Designing a minibinder against RcdA

The site on RcdA, the regulator of CtrA degradation from Alphaproteobacteria, is a largely helical surface of methionines, leucines and small residues, bordered by charged side chains. The chemical problem for a 64-residue helical binder is to cover that uneven, greasy surface while accommodating the charges around it. All structures and binding outcomes here are computed, and none is measured.

Target sequence: MPETTAFSPAWRADVIQDFARSELFERTFQEGMELVEETAAYLDGAGRQESKLLSRNAALAYASESMRLTTRLMQVASWLLVQRAVREGDMPPAAACEDRYRLSEEYAREHEEAIEDLPSPLLLLLDRAERLYERVRHLDRRMYVEGATAQPHNPVLSHLDRLKTAFGA

Starting binder: MFIQKILRLFVRLLRKVLSSGNKKKLEKFLETADIFKEIFEIIKDKGSFKEVEKMEEEIEEIED

Computed backbone of the complex, before any changes:
């Protein structure tokens, strides 16, 4: 009998395991850990001093963008650690498929404030974090979302169920 | 500033998971990240410093 990969946790488990052992994952993992370390060093060091010199509006933008940066890094690091846990046998691949492990921020928050007033090192970290987040989100979609949406007919009901759960409607 | 405290704690927990990598430490890390995400959403939506102060106390309890 032909089997669709969207129905079989075993096939998805194989894809997840293969990725977790890949060179692509290892490079992405290292890039993520380096970015977390650099961001922490900046925000606790030079960024702290530079933020004290900002105008009121720039300081508000600094706080907002720092929170956004930190949120993206926490999401990326959490995702990477889940994949590593699968590789190491600490988490079954089926557990990694749970909705709580998806990159749940569906909107890139538009920063329409005057970002040119922010310190250049922060802007560089923001750019790196956005690029890494998009790469990880792409991988997450390839491994966990597109496989699910490749199921046979009636994907609308599946999406409605997810939305109803998230919104409580 | 409390954002630096959050990130510093996050990095500390990350290092613990990287060094010993057991399920308990991973679960604590994931739960803490969820708490930080919720804190940031509240600040963004409400802008309440009183709520931030309460969450700062919870963050300090997580540190040990």
């Amino acid at each position: 009998m032909p089997e669709t990969t969207a129905f079989s946790p075993a096939w998805r488990a194989d894809v997840i395991q293969d990725f977790a052992r890949s060179e692509l994952f290892e490079r992405t993992f290292q890039e993520g850990m380096e970015l977390v370390e650099e961001t922490a060093a900046y925000l606790d060091g030079a960024g702290r001093q530079e933020s004290k010199l900002l105008s009121r509006n720039a300081a508000l933008a600094y706080a907002s963008e720092s929170m956004r940066l930190t949120t993206r890094l926490m999401q990326v690091a959490s995702w990477l650690l889940v994949q590593r846990a699968v590789r190491e046998g600490d988490m079954p691949p089926a557990a990694a498929c749970e909705d709580r492990y998806r990159l749940s921020e569906e909107y890139a928050r538009e920063h329409e404030e005057a970002i040119e007033d922010l310190p250049s090192p922060l802007l560089l970290l923001l750019d790196r974090a956005e690029r890494l987040y998009e790469r990880v989100r792409h991988l997450d979609r390839r491994m966990y979302v597109e496989g699910a949406t490749a199921q046979p007919h009636n994907p609308v009901l599946s999406h409605l169920d997810r939305l109803k759960t998230a919104f409580g409607a | 500033m409390f954002i630096q405290k959050i990130l510093r704690l996050f990095v500390r927990l990350l290092r613990k998971v990287l060094s010993s990598g057991n399920k308990k430490k991973l679960e604590k890390f994931l739960e803490t990240a969820d708490i930080f995400k919720e804190i940031f959403e509240i600040i963004k939506d409400k802008g309440s410093f009183k709520e931030v102060e309460k969450m700062e106390e919870e963050i300090e309890e997580i540190e040990d």

Each trial makes substitutions in the reference, the best binder so far.

Trial 1. V17->T alters a helix 1 residue touching target L81 and R84, and L30->A a helix 2 residue lying against target S78, V82 and Y101. The mutant looks like a step backward in predicted binding. It has no reliable pose, and lost nonpolar surface at either position could be responsible.

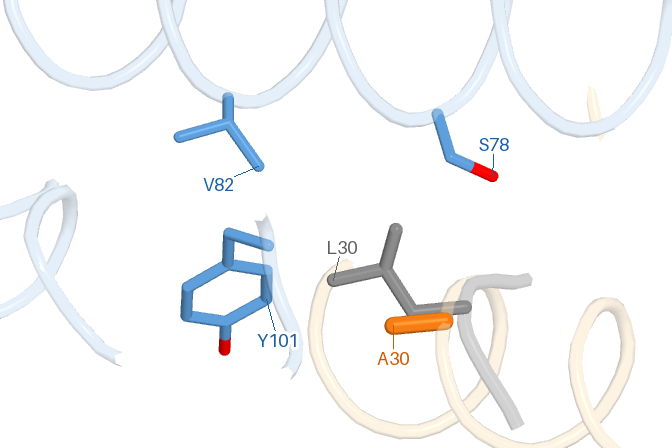
L30->A beside target S78, V82 and Y101, with the old side chain gray, the new one orange and target residues blue. These views use one predicted model apiece and draw its polar contacts as dashes; some don't hold up in repeat predictions, and the text doesn't count them.

Trial 2. In helix 1, R8->H replaces the salt-bridge partner of target D44, and F10->K a ring resting on target V36, M74 and A77. Predicted binding trails the reference by a wide margin. No dependable pose emerges; burying a lysine is probably costly, though the arginine may matter too.

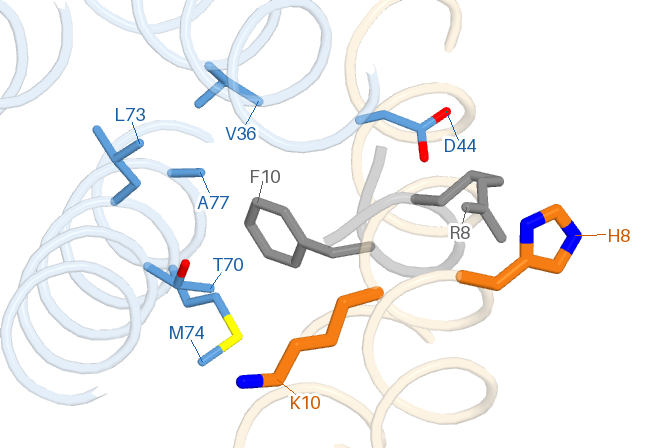
F10->K and R8->H overlaid on the reference pose, near target V36, D44, M74 and A77.

Trial 3. Q4->S shortens a helix 1 residue that hydrogen-bonds to the backbone of target L43. In helix 2, F29->Y alters a contact with target S78 and L81, and A33->F enlarges a residue grazing target M74 and S78. The modelled interaction suffers badly. The placement is uncertain, but crowding by the larger side chains is plausible.

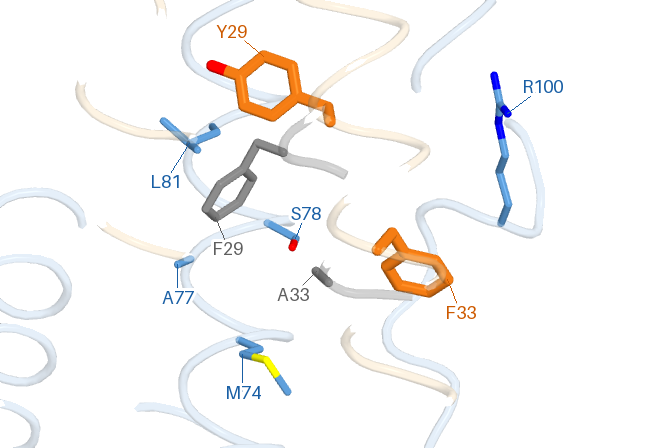
F29->Y and A33->F overlaid on the reference pose, near target M74, S78 and L81.

Trial 4. K37->I replaces a helix 2 lysine that only brushes target M74 and Q75. This variant is predicted to bind better, and becomes the reference. The isoleucine settles against target T71 and M74, probably extending the hydrophobic interface where a charge had little to offer.

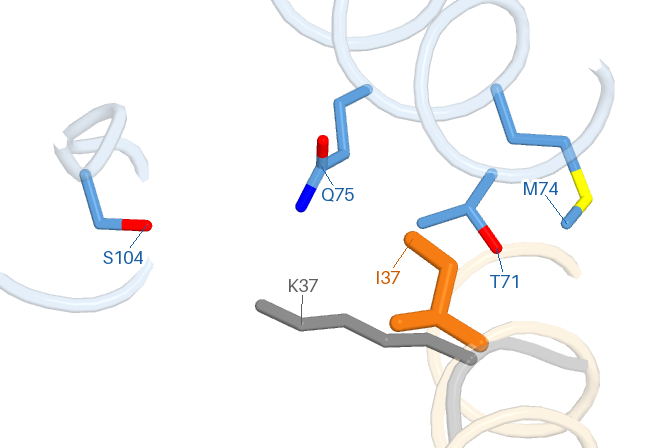
K37->I beside target T71, M74 and Q75.

Trial 5. In helix 1, L14->T changes a leucine nestled among target M33, V36 and L81, and R15->N the salt-bridge partner of target E37. Per the model, the pair severely impairs recognition. T14 now just grazes target M33, and N15 target E37, so both seem too short to do their predecessors' work.

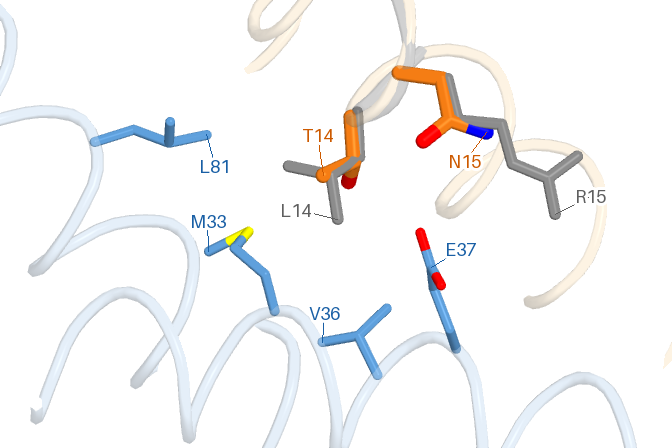
L14->T and R15->N beside target M33, V36, E37 and L81.

Trial 6. R8->L removes the partner of target D44, L18->P changes a helix 1 contact with target F29 and M33, and L26->M a helix 2 contact with target L81. The binder is now expected to engage less readily. Its pose shifts: P18 meets target Y62, A63 and S66, M26 meets target M67, and L8 finds no lasting partner. Proline may disturb the helix, but its share is unresolved.

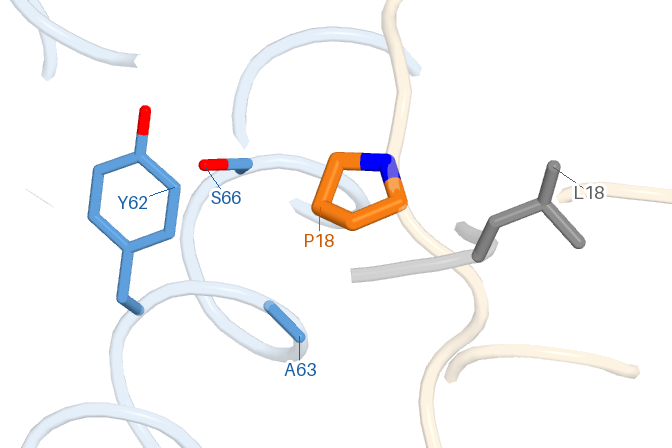
L18->P with the binders superimposed, beside target Y62, A63 and S66.

Trial 7. L7->S changes a helix 1 leucine on target T39, A40 and T70, while R8->E reverses the charge facing target D44. In the prediction, this looks like a long step backward. There is no trustworthy pose; serine presumably leaves a gap, and glutamate would repel the aspartate.

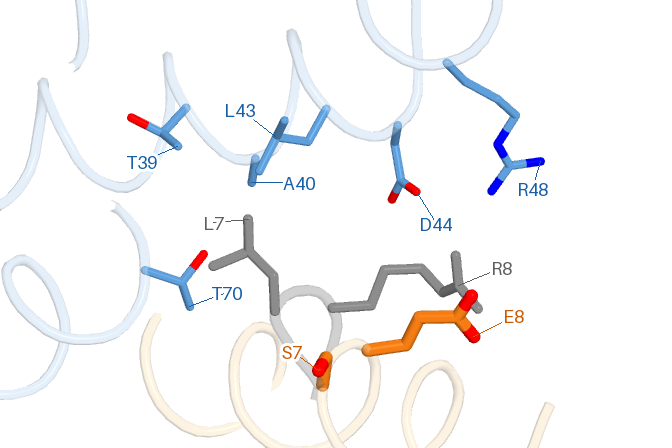
L7->S and R8->E overlaid on the reference pose, near target T39, A40, D44 and T70.

Trial 8. In helix 1, I3->V trims a residue on target A63, S66 and M67, and L7->I moves the branch of the side chain on target T39, A40 and T70. Computed binding surpasses that of the reference, and both are carried forward. V3 gives up target A63, while I7 keeps its partners and adds target L43. A closer fit is likely, though neither substitution can be credited alone.

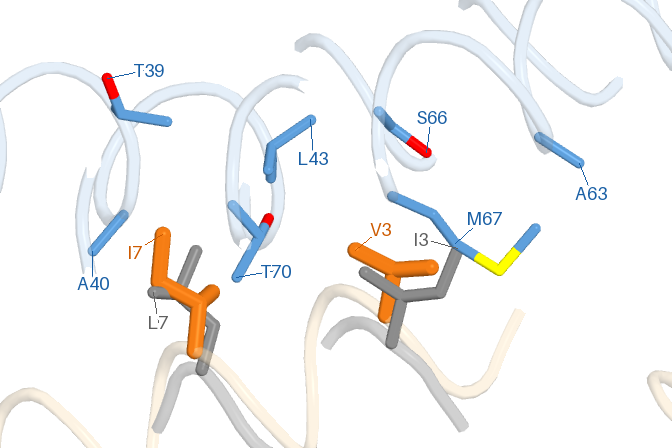
L7->I and I3->V beside target T39, A40, L43, S66, M67 and T70.

Trial 9. G21->K changes a loop glycine skimming target R84 and D90, and F40->W enlarges a helix 2 ring on target M67, T70 and M74. The predicted interaction suffers greatly. No pose is convincing; the loop may need glycine's flexibility, or the rigid indole may fit poorly.

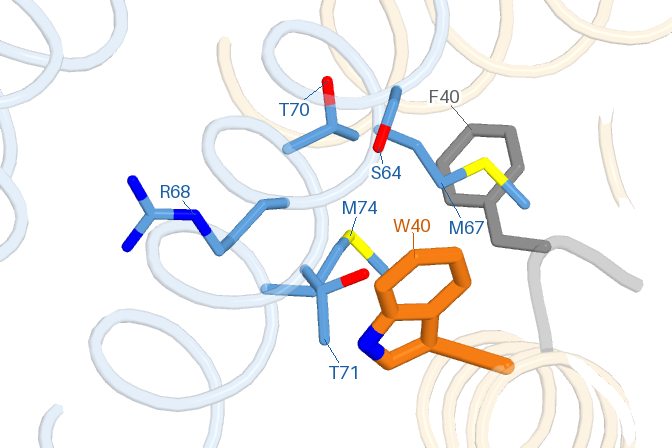
F40->W beside target M67, T70 and M74.

Trial 10. V3->I restores the original residue by target S66 and M67, L14->K puts a charge by target M33, V36 and L81, and F40->L removes the ring on target M67, T70 and M74. The model has this variant binding much worse. The binder relocates, with I3 and L40 merely brushing target L81 and K14 holding no stable contact. I suspect the cost of burying lysine, though it is not isolated.

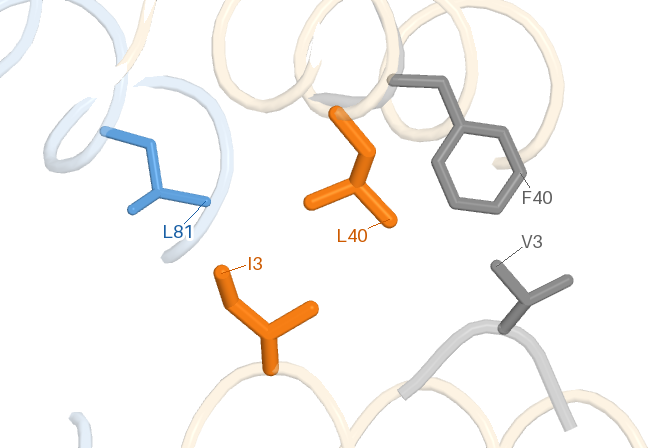
V3->I and F40->L with the binders superimposed, beside target L81.

Trial 11. V3->W enlarges the residue on target S66 and M67, K23->H alters a helix 2 residue grazing target D90, and F40->R replaces the ring on target M67, T70 and M74. Per the model, recognition probably stays intact, and the reference stands. W3 lies on target M67 and T71 and hydrogen-bonds to T70, while H23 remains peripheral. R40 contacts target M67, T71 and the like-charged R68, and forms a salt bridge with E110. These gains may offset packing lost at binder I7, F10 and F49.

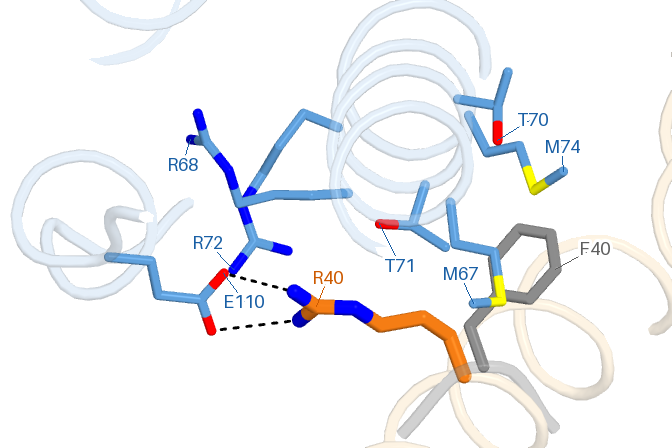
F40->R beside target M67, R68, T71 and E110.

Trial 12. L14->M changes only the leucine among target M33, V36 and L81. The binder is predicted to engage about as before, and the leucine stays. Methionine keeps target M33 and V36 and trades L81 for E37, suggesting that another long nonpolar chain can serve.

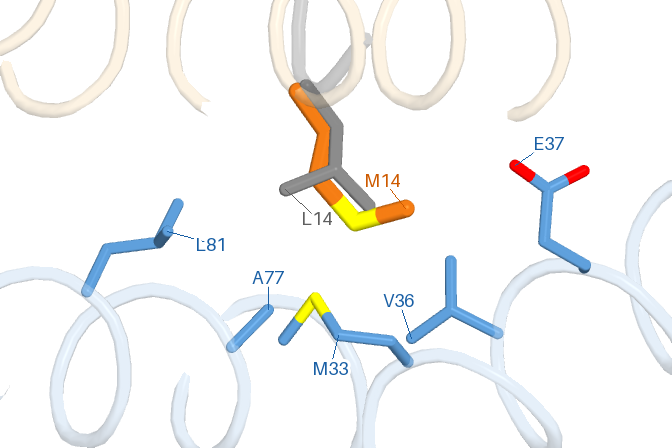
L14->M beside target M33, V36, E37 and L81.

Trial 13. F49->L replaces a helix 3 ring on target L60 and A63. The modelled result looks like a wash, and is not kept. Leucine hardly reaches target L60, so this contact probably contributes little.

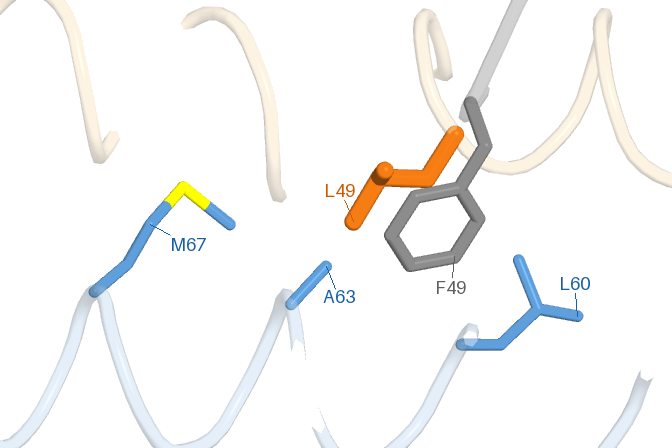
F49->L beside target L60, A63 and M67.

Trial 14. R8->D puts an acid opposite target D44. In helix 2, E31->P changes a residue skimming target R100, and A33->E one skimming target M74 and S78. Predicted binding falls far behind the reference. No pose can be trusted; repulsion, a kinked helix and a buried carboxylate are all candidate causes.

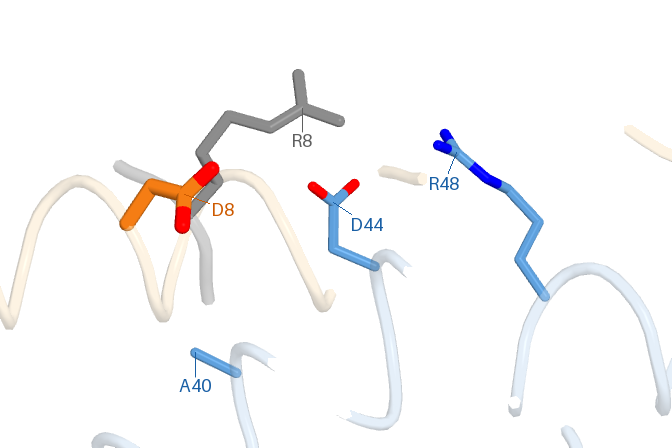
R8->D beside target A40, D44 and R48.

Trial 15. L26->F enlarges the contact with target L81, K44->F replaces a helix 2 lysine grazing target S64, and F49->D puts an acid by target L60 and A63. The computed interaction deteriorates sharply. With no settled pose, contacts cannot explain it, though crowding or a disturbed binder core is conceivable.

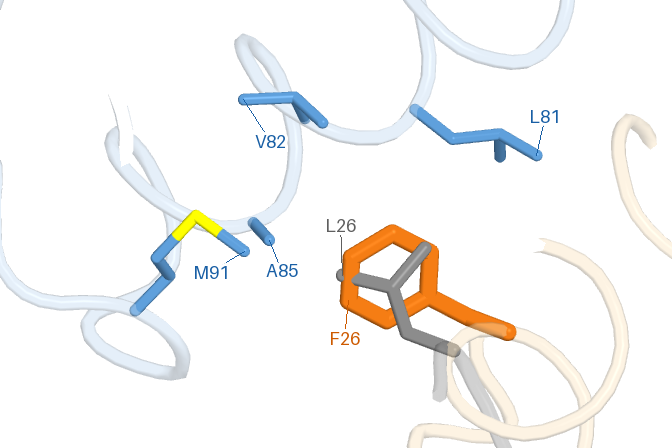
L26->F beside target L81, V82, A85 and M91.

Trial 16. L18->Q makes the residue on target F29 and M33 polar. This variant is expected to bind about the same, and is not adopted. Glutamine keeps target M33 but loses F29; near the helix end, its amide can probably stay solvated.

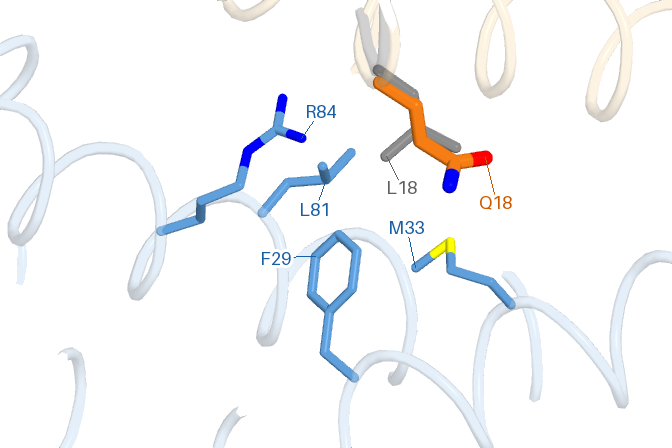
L18->Q beside target F29, M33, L81 and R84.

Trial 17. In helix 2, K23->R alters the residue grazing target D90, L30->I the one on target S78, V82 and Y101, and I43->V the one on target M67. The trio is predicted to enhance recognition, and becomes the reference. R23 reaches target M91, I30 keeps target S78 and Y101, and V43 stays on target M67. Binder L26 picks up target V82, binder E27 forms a salt bridge with target R100, and the backbone of binder L18 hydrogen-bonds to target R84. The helix seems better seated, an effect I cannot assign to one substitution.

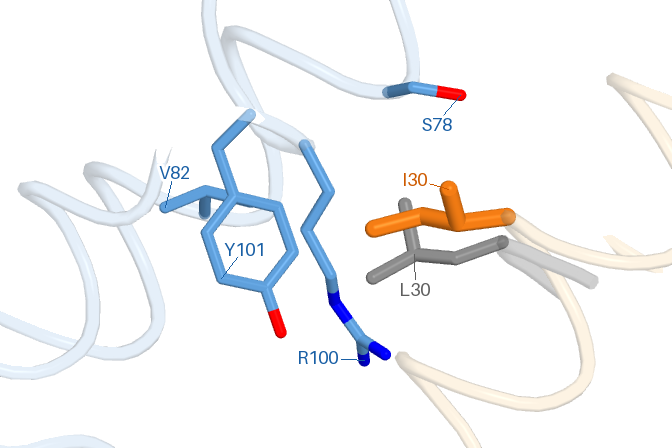
L30->I beside target S78, V82, R100 and Y101.

Trial 18. Q4->R changes a helix 1 glutamine now lying against target D44 and R48. The binder is modelled as engaging much as before, so the reference stays. R4 touches target L43 and forms a salt bridge with D44, but its closeness to the positive R48 and the lost bridge from binder E27 to target R100 may cancel the gain.

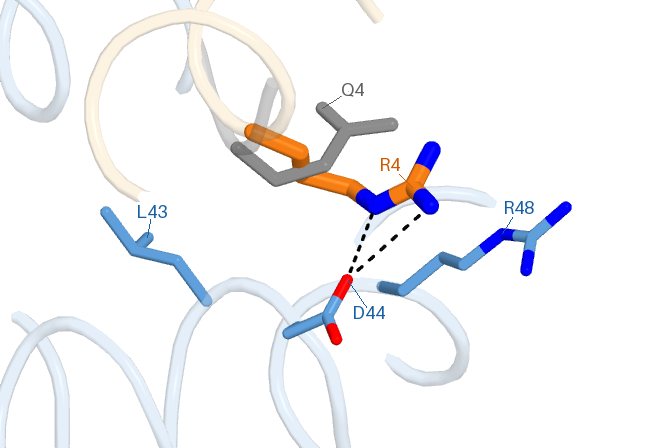
Q4->R beside target L43, D44 and R48.

The best design is that of trial 17, carrying I3->V, L7->I, K23->R, L30->I, K37->I and I43->V. It has a confidently modelled interface and is predicted to bind far better than the start.

Final binder: MFVQKIIRLFVRLLRKVLSSGNRKKLEKFIETADIFIEIFEIVKDKGSFKEVEKMEEEIEEIED

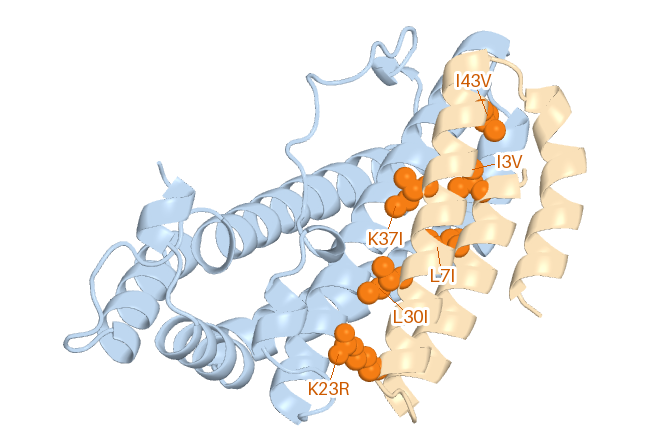
The final complex, with the target pale blue, the binder pale orange and side chains differing from the start as orange spheres.

The predictions favor a continuous nonpolar face across two binder helices. In helix 1, I7, F10 and a leucine or methionine at 14 cover target M33, V36, A40, T70 and M74. In helix 2, L26, F29 and I30 cover target S78, L81 and Y101, while F36, I37 and F40 gather around target M74. Branched aliphatic residues suit this face, with isoleucine at 37 the one gain traced to a single substitution. At the rim, the favored design pairs binder R8, R15 and E27 with target D44, E37 and R100.

Binder positions 4, 18 and 49 allow some variation, as do 3 and 40 when changed together. The predictions argue against charged or small polar residues at 7, 10 and 14, acids at 8, bulk at 33 and helical prolines, although each warning comes from substitutions tried in combination.